The surface this nanobody covered was a patch of two loops and the helices that follow them, where hydrophobic side chains lay among glutamines, acids and a pair of arginines. It belonged to a prolyl 4-hydroxylase alpha subunit Fe(2+) 2OG dioxygenase domain-containing protein from Pseudomonadota.

The target's sequence was: MIRSFYVIDDFLQDPHQLRNLALQQEYPEYEETPQFPGRNSKHRQIINGLDRRISEIVGEPLVPTDGTSYAKFRLALEGDKGTSSVHIDNAHWTAILYLTLPEHCQDGTHFFRHIPTNTDRAPYFRHEYEKYGSSDAQELLDMTVNRDSNDPSKWEKIMTVPMRFNRLLLVRPQHWHDAGLSFGDSVKNGRLVYLSFFNHASAGPSGTGQSGTGQSGTGQSGTGQ

The starting nanobody, numbered straight along its chain and not by an antibody scheme, was: QVQLQESGGGSVQAGGSLKLSCAASGRTLSTYVVGWFRQAPGQDREFVATIASSGSTKYADSVKGRFTISRDNAKNTGYLQMNSLKPEDTAVYYCAAGKFVLGPSAEYFDYWGQGTQVTVSS

Predicted complex (target, then binder):
Amino acid sequence: MIRSFYVIDDFLQDPHQLRNLALQQEYPEYEETPQFPGRNSKHRQIINGLDRRISEIVGEPLVPTDGTSYAKFRLALEGDKGTSSVHIDNAHWTAILYLTLPEHCQDGTHFFRHIPTNTDRAPYFRHEYEKYGSSDAQELLDMTVNRDSNDPSKWEKIMTVPMRFNRLLLVRPQHWHDAGLSFGDSVKNGRLVYLSFFNHASAGPSGTGQSGTGQSGTGQSGTGQ
Amino acid sequence: QVQLQESGGGSVQAGGSLKLSCAASGRTLSTYVVGWFRQAPGQDREFVATIASSGSTKYADSVKGRFTISRDNAKNTGYLQMNSLKPEDTAVYYCAAGKFVLGPSAEYFDYWGQGTQVTVSS
């Protein structure tokens, strides 16, 4: 049995503690337009027991993914730009905890069908590649999400997980997705999330599985959730 | 570091009341979730109640309506008022404190007291 999405409300007992910390972080501007709208906090904030709790929810042994925005806040504001829109993350599970206050919550995380291939995700297994018309993982991504990321005519929105204060979204990040609307003019009223990324423990923190490289969320501007 | 010391335990007849205290030192509790857990012999540690820094509370179903958790940030102390006590409430009661607590599980709490015995005789 494969589960792809979990939506868990009221995740923290006291979400204002984490939000207040997020309000106090530095969010360095990038020198050039980043891959995804917004900016990460300079420092990580580790939450005791989070990795174990998420492993229990999904029923898999998980470890943090190296080279990602694991345990960072991300702030996206109105007018923020990125070079990419629809993407995947280079992880086994992505965790998004929404920290925008209820009166400011707008939109949410969007999921898409890729019209040219009639798929809702990048492949998990090599035997699926034929469906995409490629035998090479990088070529497959270059012919799908890397080529079509910013072309709305190639994507049909099939689901939105609405933003809600203290909602945890867990997703298999091979599903074609974007972060939705960027809004507000400060950390107080903008799109504010806490991000974590996980690999299966058997793959280890640097393992990437079957997915190739591409529009993944790794690096300084890479995990645009 | 937060150090926690429970007090107020003891023996009481069924139907009686006790008030437990959890005095903290080292750091203020004001930014922590405070919790009470209990452990009967041969059992796992069981959630009893939590109180967030905001004052929001949660209770185990077995104690709802009988137990009240509170805090006094000025005294750096948490409390558990236990009314209508039953023999099945007999346990060692532990105070706990944590940040960013994910739920009513002991693993989400960072600091623990040594425990105080509560014995309820029929």

Every structure and every verdict on binding here came from computation, and none from experiment.

In the starting model, the nanobody's CDR2 met the target's loop at Gln13 and Asp14. CDR3 stretched from the helix carrying target Gln17 and Leu18, across the loop from Ile47 to Gly49, to the helix carrying Arg52, Arg53 and Glu56. Each mutant was made from the running best and compared with it, beginning with this design.

The first mutant combined K58N and L102V. Lys58 in CDR2 had rested against target Gln13, and Leu102 in CDR3 against target Phe11, Leu12, Leu50 and Arg53. The mutant underperformed in silico. It could not be placed reliably on the target, so there were no new contacts to inspect. Both side chains became shorter, and either might have lost useful packing.

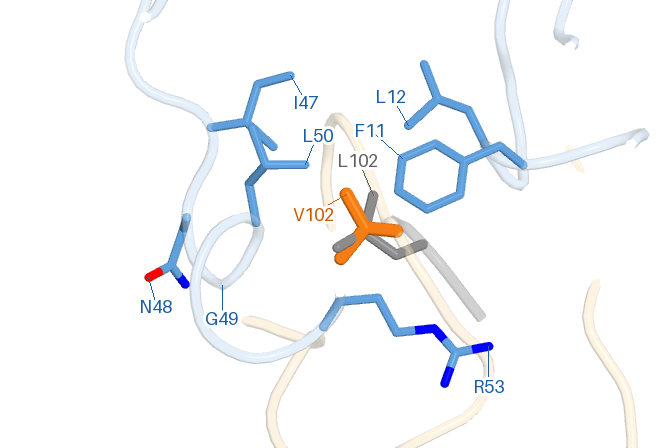
L102V near target Phe11, Leu12, Leu50 and Arg53, with the old side chain gray, the new one orange and the target's residues blue. Only one of the repeated predictions is pictured each time, with dashes for its possible hydrogen bonds; a bond that most other predictions lack is treated as absent in the text.

Next came Y32L, F100R and L102A. Tyr32 in CDR1 had only grazed target Gln17. Phe100 in CDR3 had lain against target Gln17, Leu18, Gln45 and Ile47, with a backbone hydrogen bond to Gln17, while Leu102 covered the patch around target Phe11. The combination was predicted to be damaging, and its position was uncertain. A charge in place of a ring and a methyl in place of leucine's side chain could each have cost hydrophobic contact.

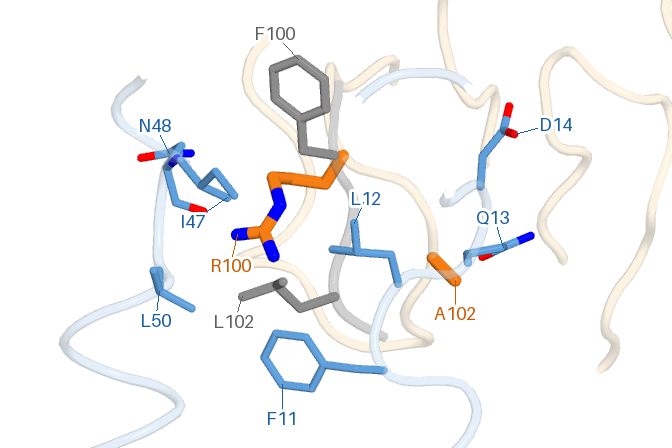
F100R and L102A laid onto the earlier pose, near target Phe11, Leu12, Ile47 and Leu50.

The third mutant paired L102V with S105H, both in CDR3. Leu102 had touched the target's Phe11 patch, whereas Ser105 had no lasting partner. The modelled interface deteriorated. With no dependable structure, the contacts could not explain why.

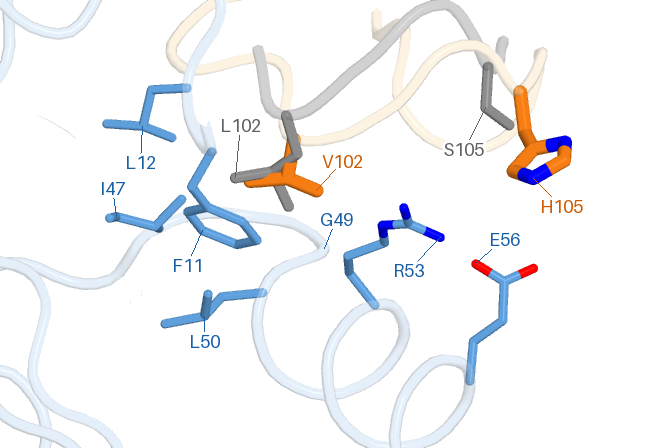
L102V and S105H with target Phe11, Leu50, Arg53 and Glu56.

T31N and A52K then altered CDR1 and CDR2. Thr31 had made a backbone hydrogen bond to target Gln17, and Ala52 had sat against target Asp14. The pair was predicted to diminish binding, and no clear arrangement emerged. A lysine beside an aspartate might sound attractive, but perhaps there was only room for something small.

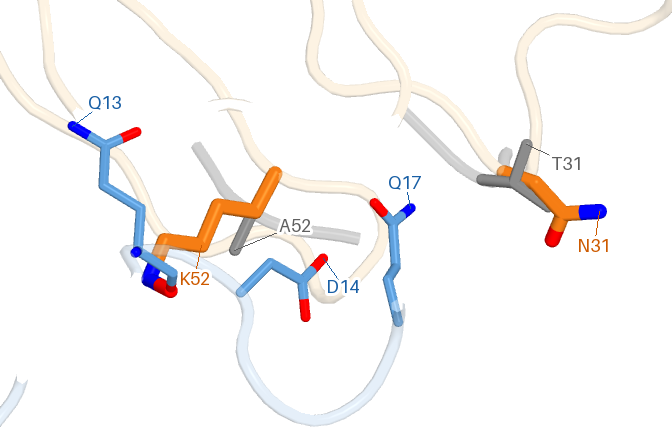
A52K and T31N with target Gln13, Asp14 and Gln17.

In the fifth mutant, K58S shortened the lysine lying on target Gln13, and L102Q replaced the leucine beside target Phe11 and Leu50. This one underperformed in silico, without a trustworthy pose. An amide is costly to bury among hydrophobic groups, although losing the lysine could also have mattered.

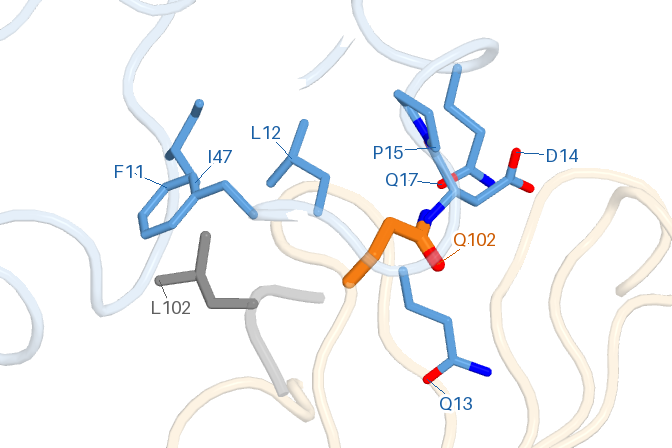
L102Q superimposed on the earlier pose, near target Phe11, Leu12 and Gln13.

Y32A and Y108R exchanged two tyrosines. Tyr32 had brushed target Gln17, and Tyr108 in CDR3 had leaned on target Gly49 and Arg53. Together the replacements were predicted to be damaging. The new contacts were unresolved, but repulsion between the incoming arginine and target Arg53 was one plausible cause.

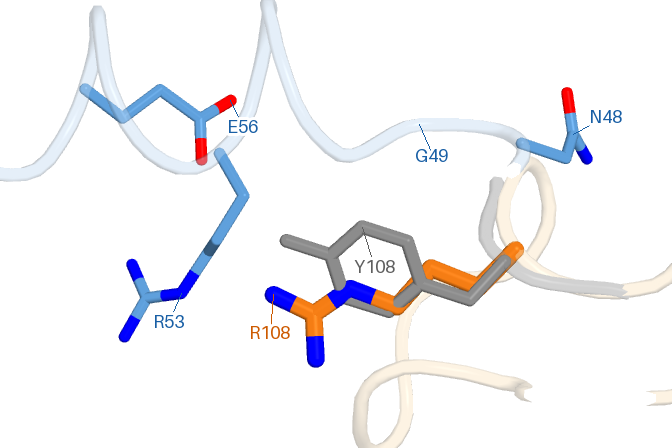
Y108R laid onto the earlier pose, beside target Gly49, Arg53 and Glu56.

The seventh mutant carried T31I, T50S and E107P. Thr31 had bonded to target Gln17, and Thr50 in CDR2 had hydrogen-bonded to target Gln13. Glu107 in CDR3 had formed a salt bridge with target Arg52, while lying near the like charge of target Glu56. The modelled interface deteriorated, leaving no reliable placement. Proline cannot form that bridge and restricts the backbone, which made it a suspect, though it was never tested alone.

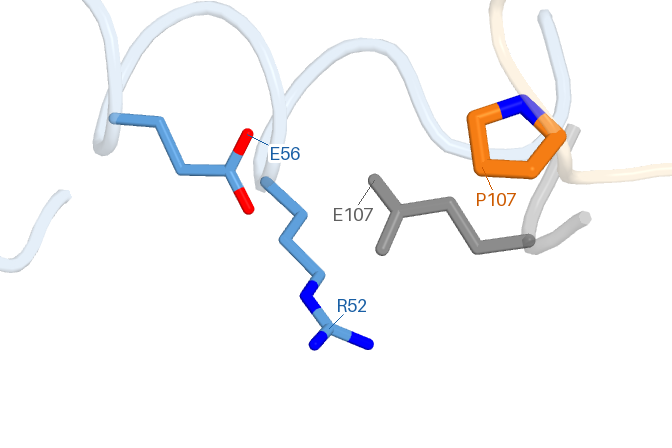
E107P superimposed on the earlier pose, with target Arg52 and Glu56.

Y32L and Y108F returned to the tyrosines, one at the edge of target Gln17 and the other on target Gly49 and Arg53. These replacements were predicted to diminish binding. No convincing pose showed whether the missing hydroxyl at position 108 or the missing ring at position 32 was responsible.

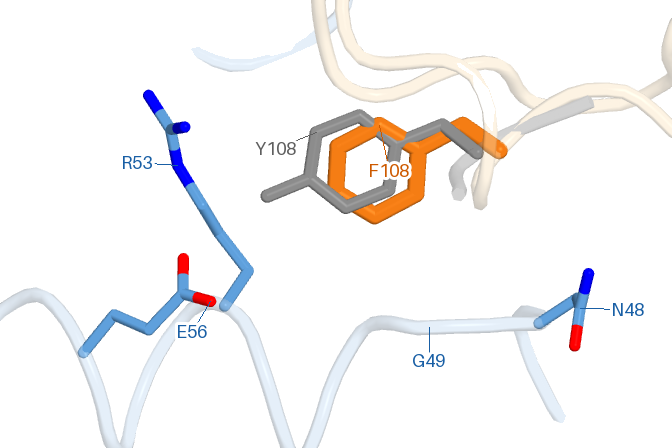
Y108F beside target Asn48, Gly49 and Arg53.

The ninth mutant made three conservative replacements, I51V, K58R and F100Y. Ile51 in CDR2 had scarcely reached target Gln13, Lys58 had rested on it, and Phe100 had nestled against target Leu18 and Ile47. The mutant underperformed in silico, so the starting design remained the running best. Its geometry was uncertain, although an added hydroxyl might have suited those hydrophobic neighbours poorly.

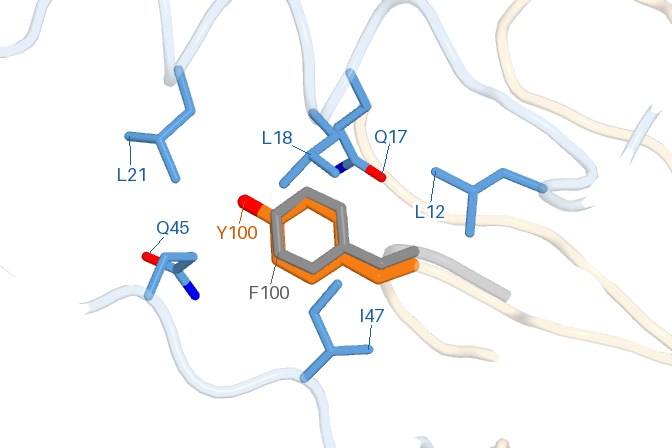
F100Y among target Gln17, Leu18, Gln45 and Ile47.

The tenth brought together S54N, L102V and Y108T. Ser54 in CDR2 had lightly touched target Asp14, Leu102 had covered the target's Phe11 patch, and Tyr108 had lain on target Gly49 and Arg53. This mutant outperformed the running best in silico by a wide margin, and all three replacements were carried forward.

Asn54 still only grazed target Asp14. Val102 kept target Phe11 and Arg53 but gave up Leu12 and Leu50, and Thr108 kept just target Gly49. Backbone hydrogen bonds also disappeared, from binder Thr31 and Phe100 to target Gln17 and from binder Ser53 to target Asp14. The contacts therefore did not explain the gain. Perhaps the smaller, beta-branched side chains together let CDR3 settle more comfortably. L102V had already appeared in two underperforming mutants, so its company evidently mattered, and no single replacement could take the credit.

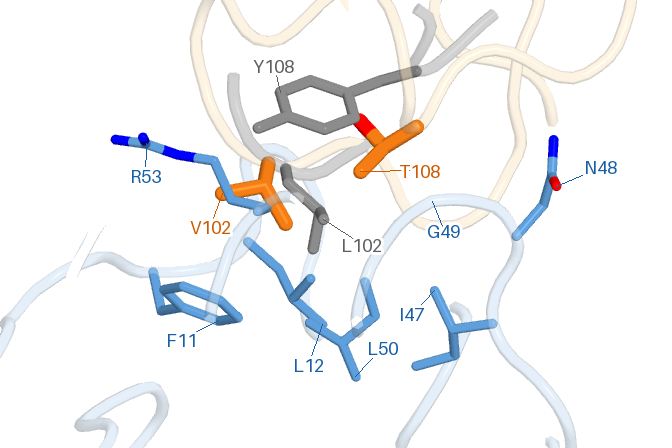
L102V and Y108T with target Phe11, Gly49, Leu50 and Arg53.

On that background, A52D and V101E introduced two acids. Ala52 had touched target Asp14, and Val101 in CDR3 had shared a backbone-to-backbone hydrogen bond with target Gln13. The modelled interface deteriorated sharply, and the nanobody had no clear placement. Asp52 may have been repelled by target Asp14, while Glu101 may have brought charge too near target Phe11 and Leu12.

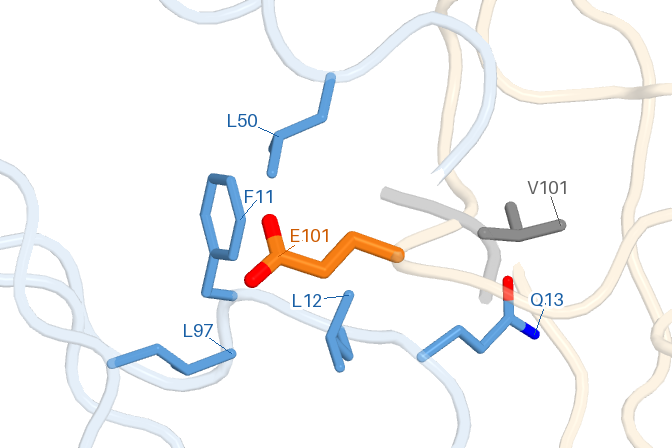
V101E laid onto the earlier pose, near target Phe11, Leu12 and Gln13.

E107A and T108N changed neighbours in CDR3. In the running best, Glu107 lay against target Gly49 and Arg52, still close to Glu56, and Thr108 also touched target Gly49. The pair was predicted to be severely damaging, with no dependable pose. Any relief from charge repulsion was presumably outweighed by lost packing or an altered loop shape.

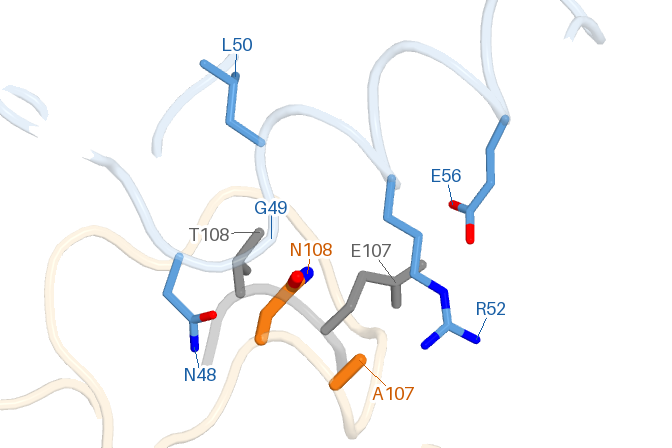
E107A and T108N with target Gly49, Arg52 and Glu56.

The thirteenth mutant combined T31S, K58R and D110W. Thr31 by then only skimmed target Gln17, Lys58 rested on target Gln13, and Asp110 in CDR3 just reached target Asn48. Binding was predicted to diminish greatly, and the new contacts could not be established. The bulky tryptophan might have been hard to accommodate, but K58R had also featured in an earlier underperformer.

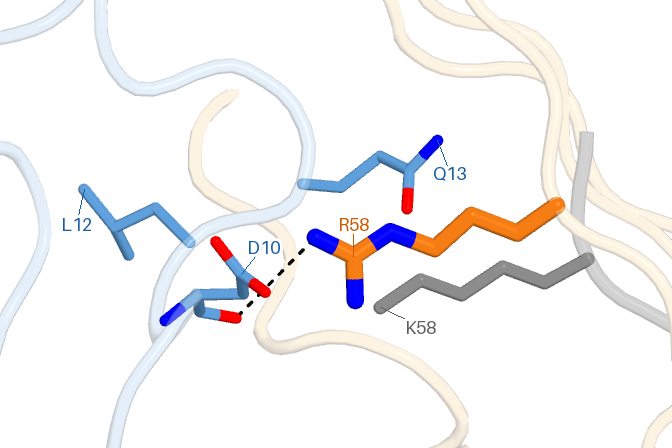
K58R near target Asp10, Leu12 and Gln13.

T50S and S105H came next. Thr50 had hydrogen-bonded to target Gln13, and Ser105 had made only glancing contact with target Arg53. The modelled interface improved, and this mutant became the running best. Ser50 preserved the bond to target Gln13, while His105 both lay against target Arg53 and hydrogen-bonded to it. A neutral histidine can stack on an arginine and accept its hydrogen bond, which offered a plausible explanation. Still, neither replacement was isolated, and each had appeared in an underperforming mutant, so any benefit seemed to depend on the surrounding sequence.

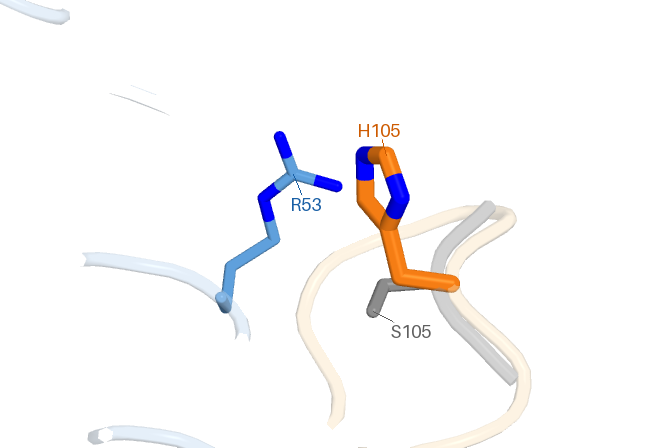
S105H beside target Arg53.

That mutant was the best overall, carrying T50S, S54N, L102V, S105H and Y108T. It far outperformed the starting design in silico, although confidence in its predicted interface was only moderate.

Its sequence was: QVQLQESGGGSVQAGGSLKLSCAASGRTLSTYVVGWFRQAPGQDREFVASIASNGSTKYADSVKGRFTISRDNAKNTGYLQMNSLKPEDTAVYYCAAGKFVVGPHAETFDYWGQGTQVTVSS

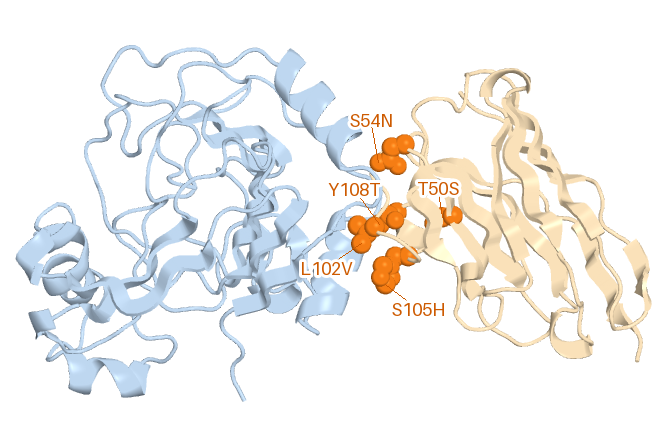
The whole final complex, with the target pale blue, the binder pale orange and the side chains that differ from the start as orange spheres.

So what did this target want from a binder? Around its Gln13 and Asp14, the predictions favoured mostly small residues and hydrogen bonds. Binder Ser50 bonded to target Gln13, as did Ser56 and Val101 through backbone hydrogen bonds, while Val33 and Lys58 flanked it. Binder Ala52 and Ser53 met target Asp14.

In CDR3, they favoured a hydrophobic ring at position 100 against target Gln17, Leu18 and Ile47, and a compact valine at 102 against target Phe11 and Arg53, accompanied by threonine at 108 and by asparagine at 54 in CDR2. Histidine at 105 suited target Arg53, glutamate at 107 lay on target Gly49 and Arg52, and binder Phe109 and Asp110 hydrogen-bonded to target Asn48.

The cautions were tentative, because every mutant carried several replacements. The predictions weighed against combinations that put charge at binder positions 52, 100, 101 or 108, glutamine or alanine at 102, or bulk at 110, and against those that removed Lys58 or Glu107. They favoured hydrophobic side chains at positions 100 to 102, bordered by polar partners for the target's Gln13, Asp14, Asn48 and Arg53.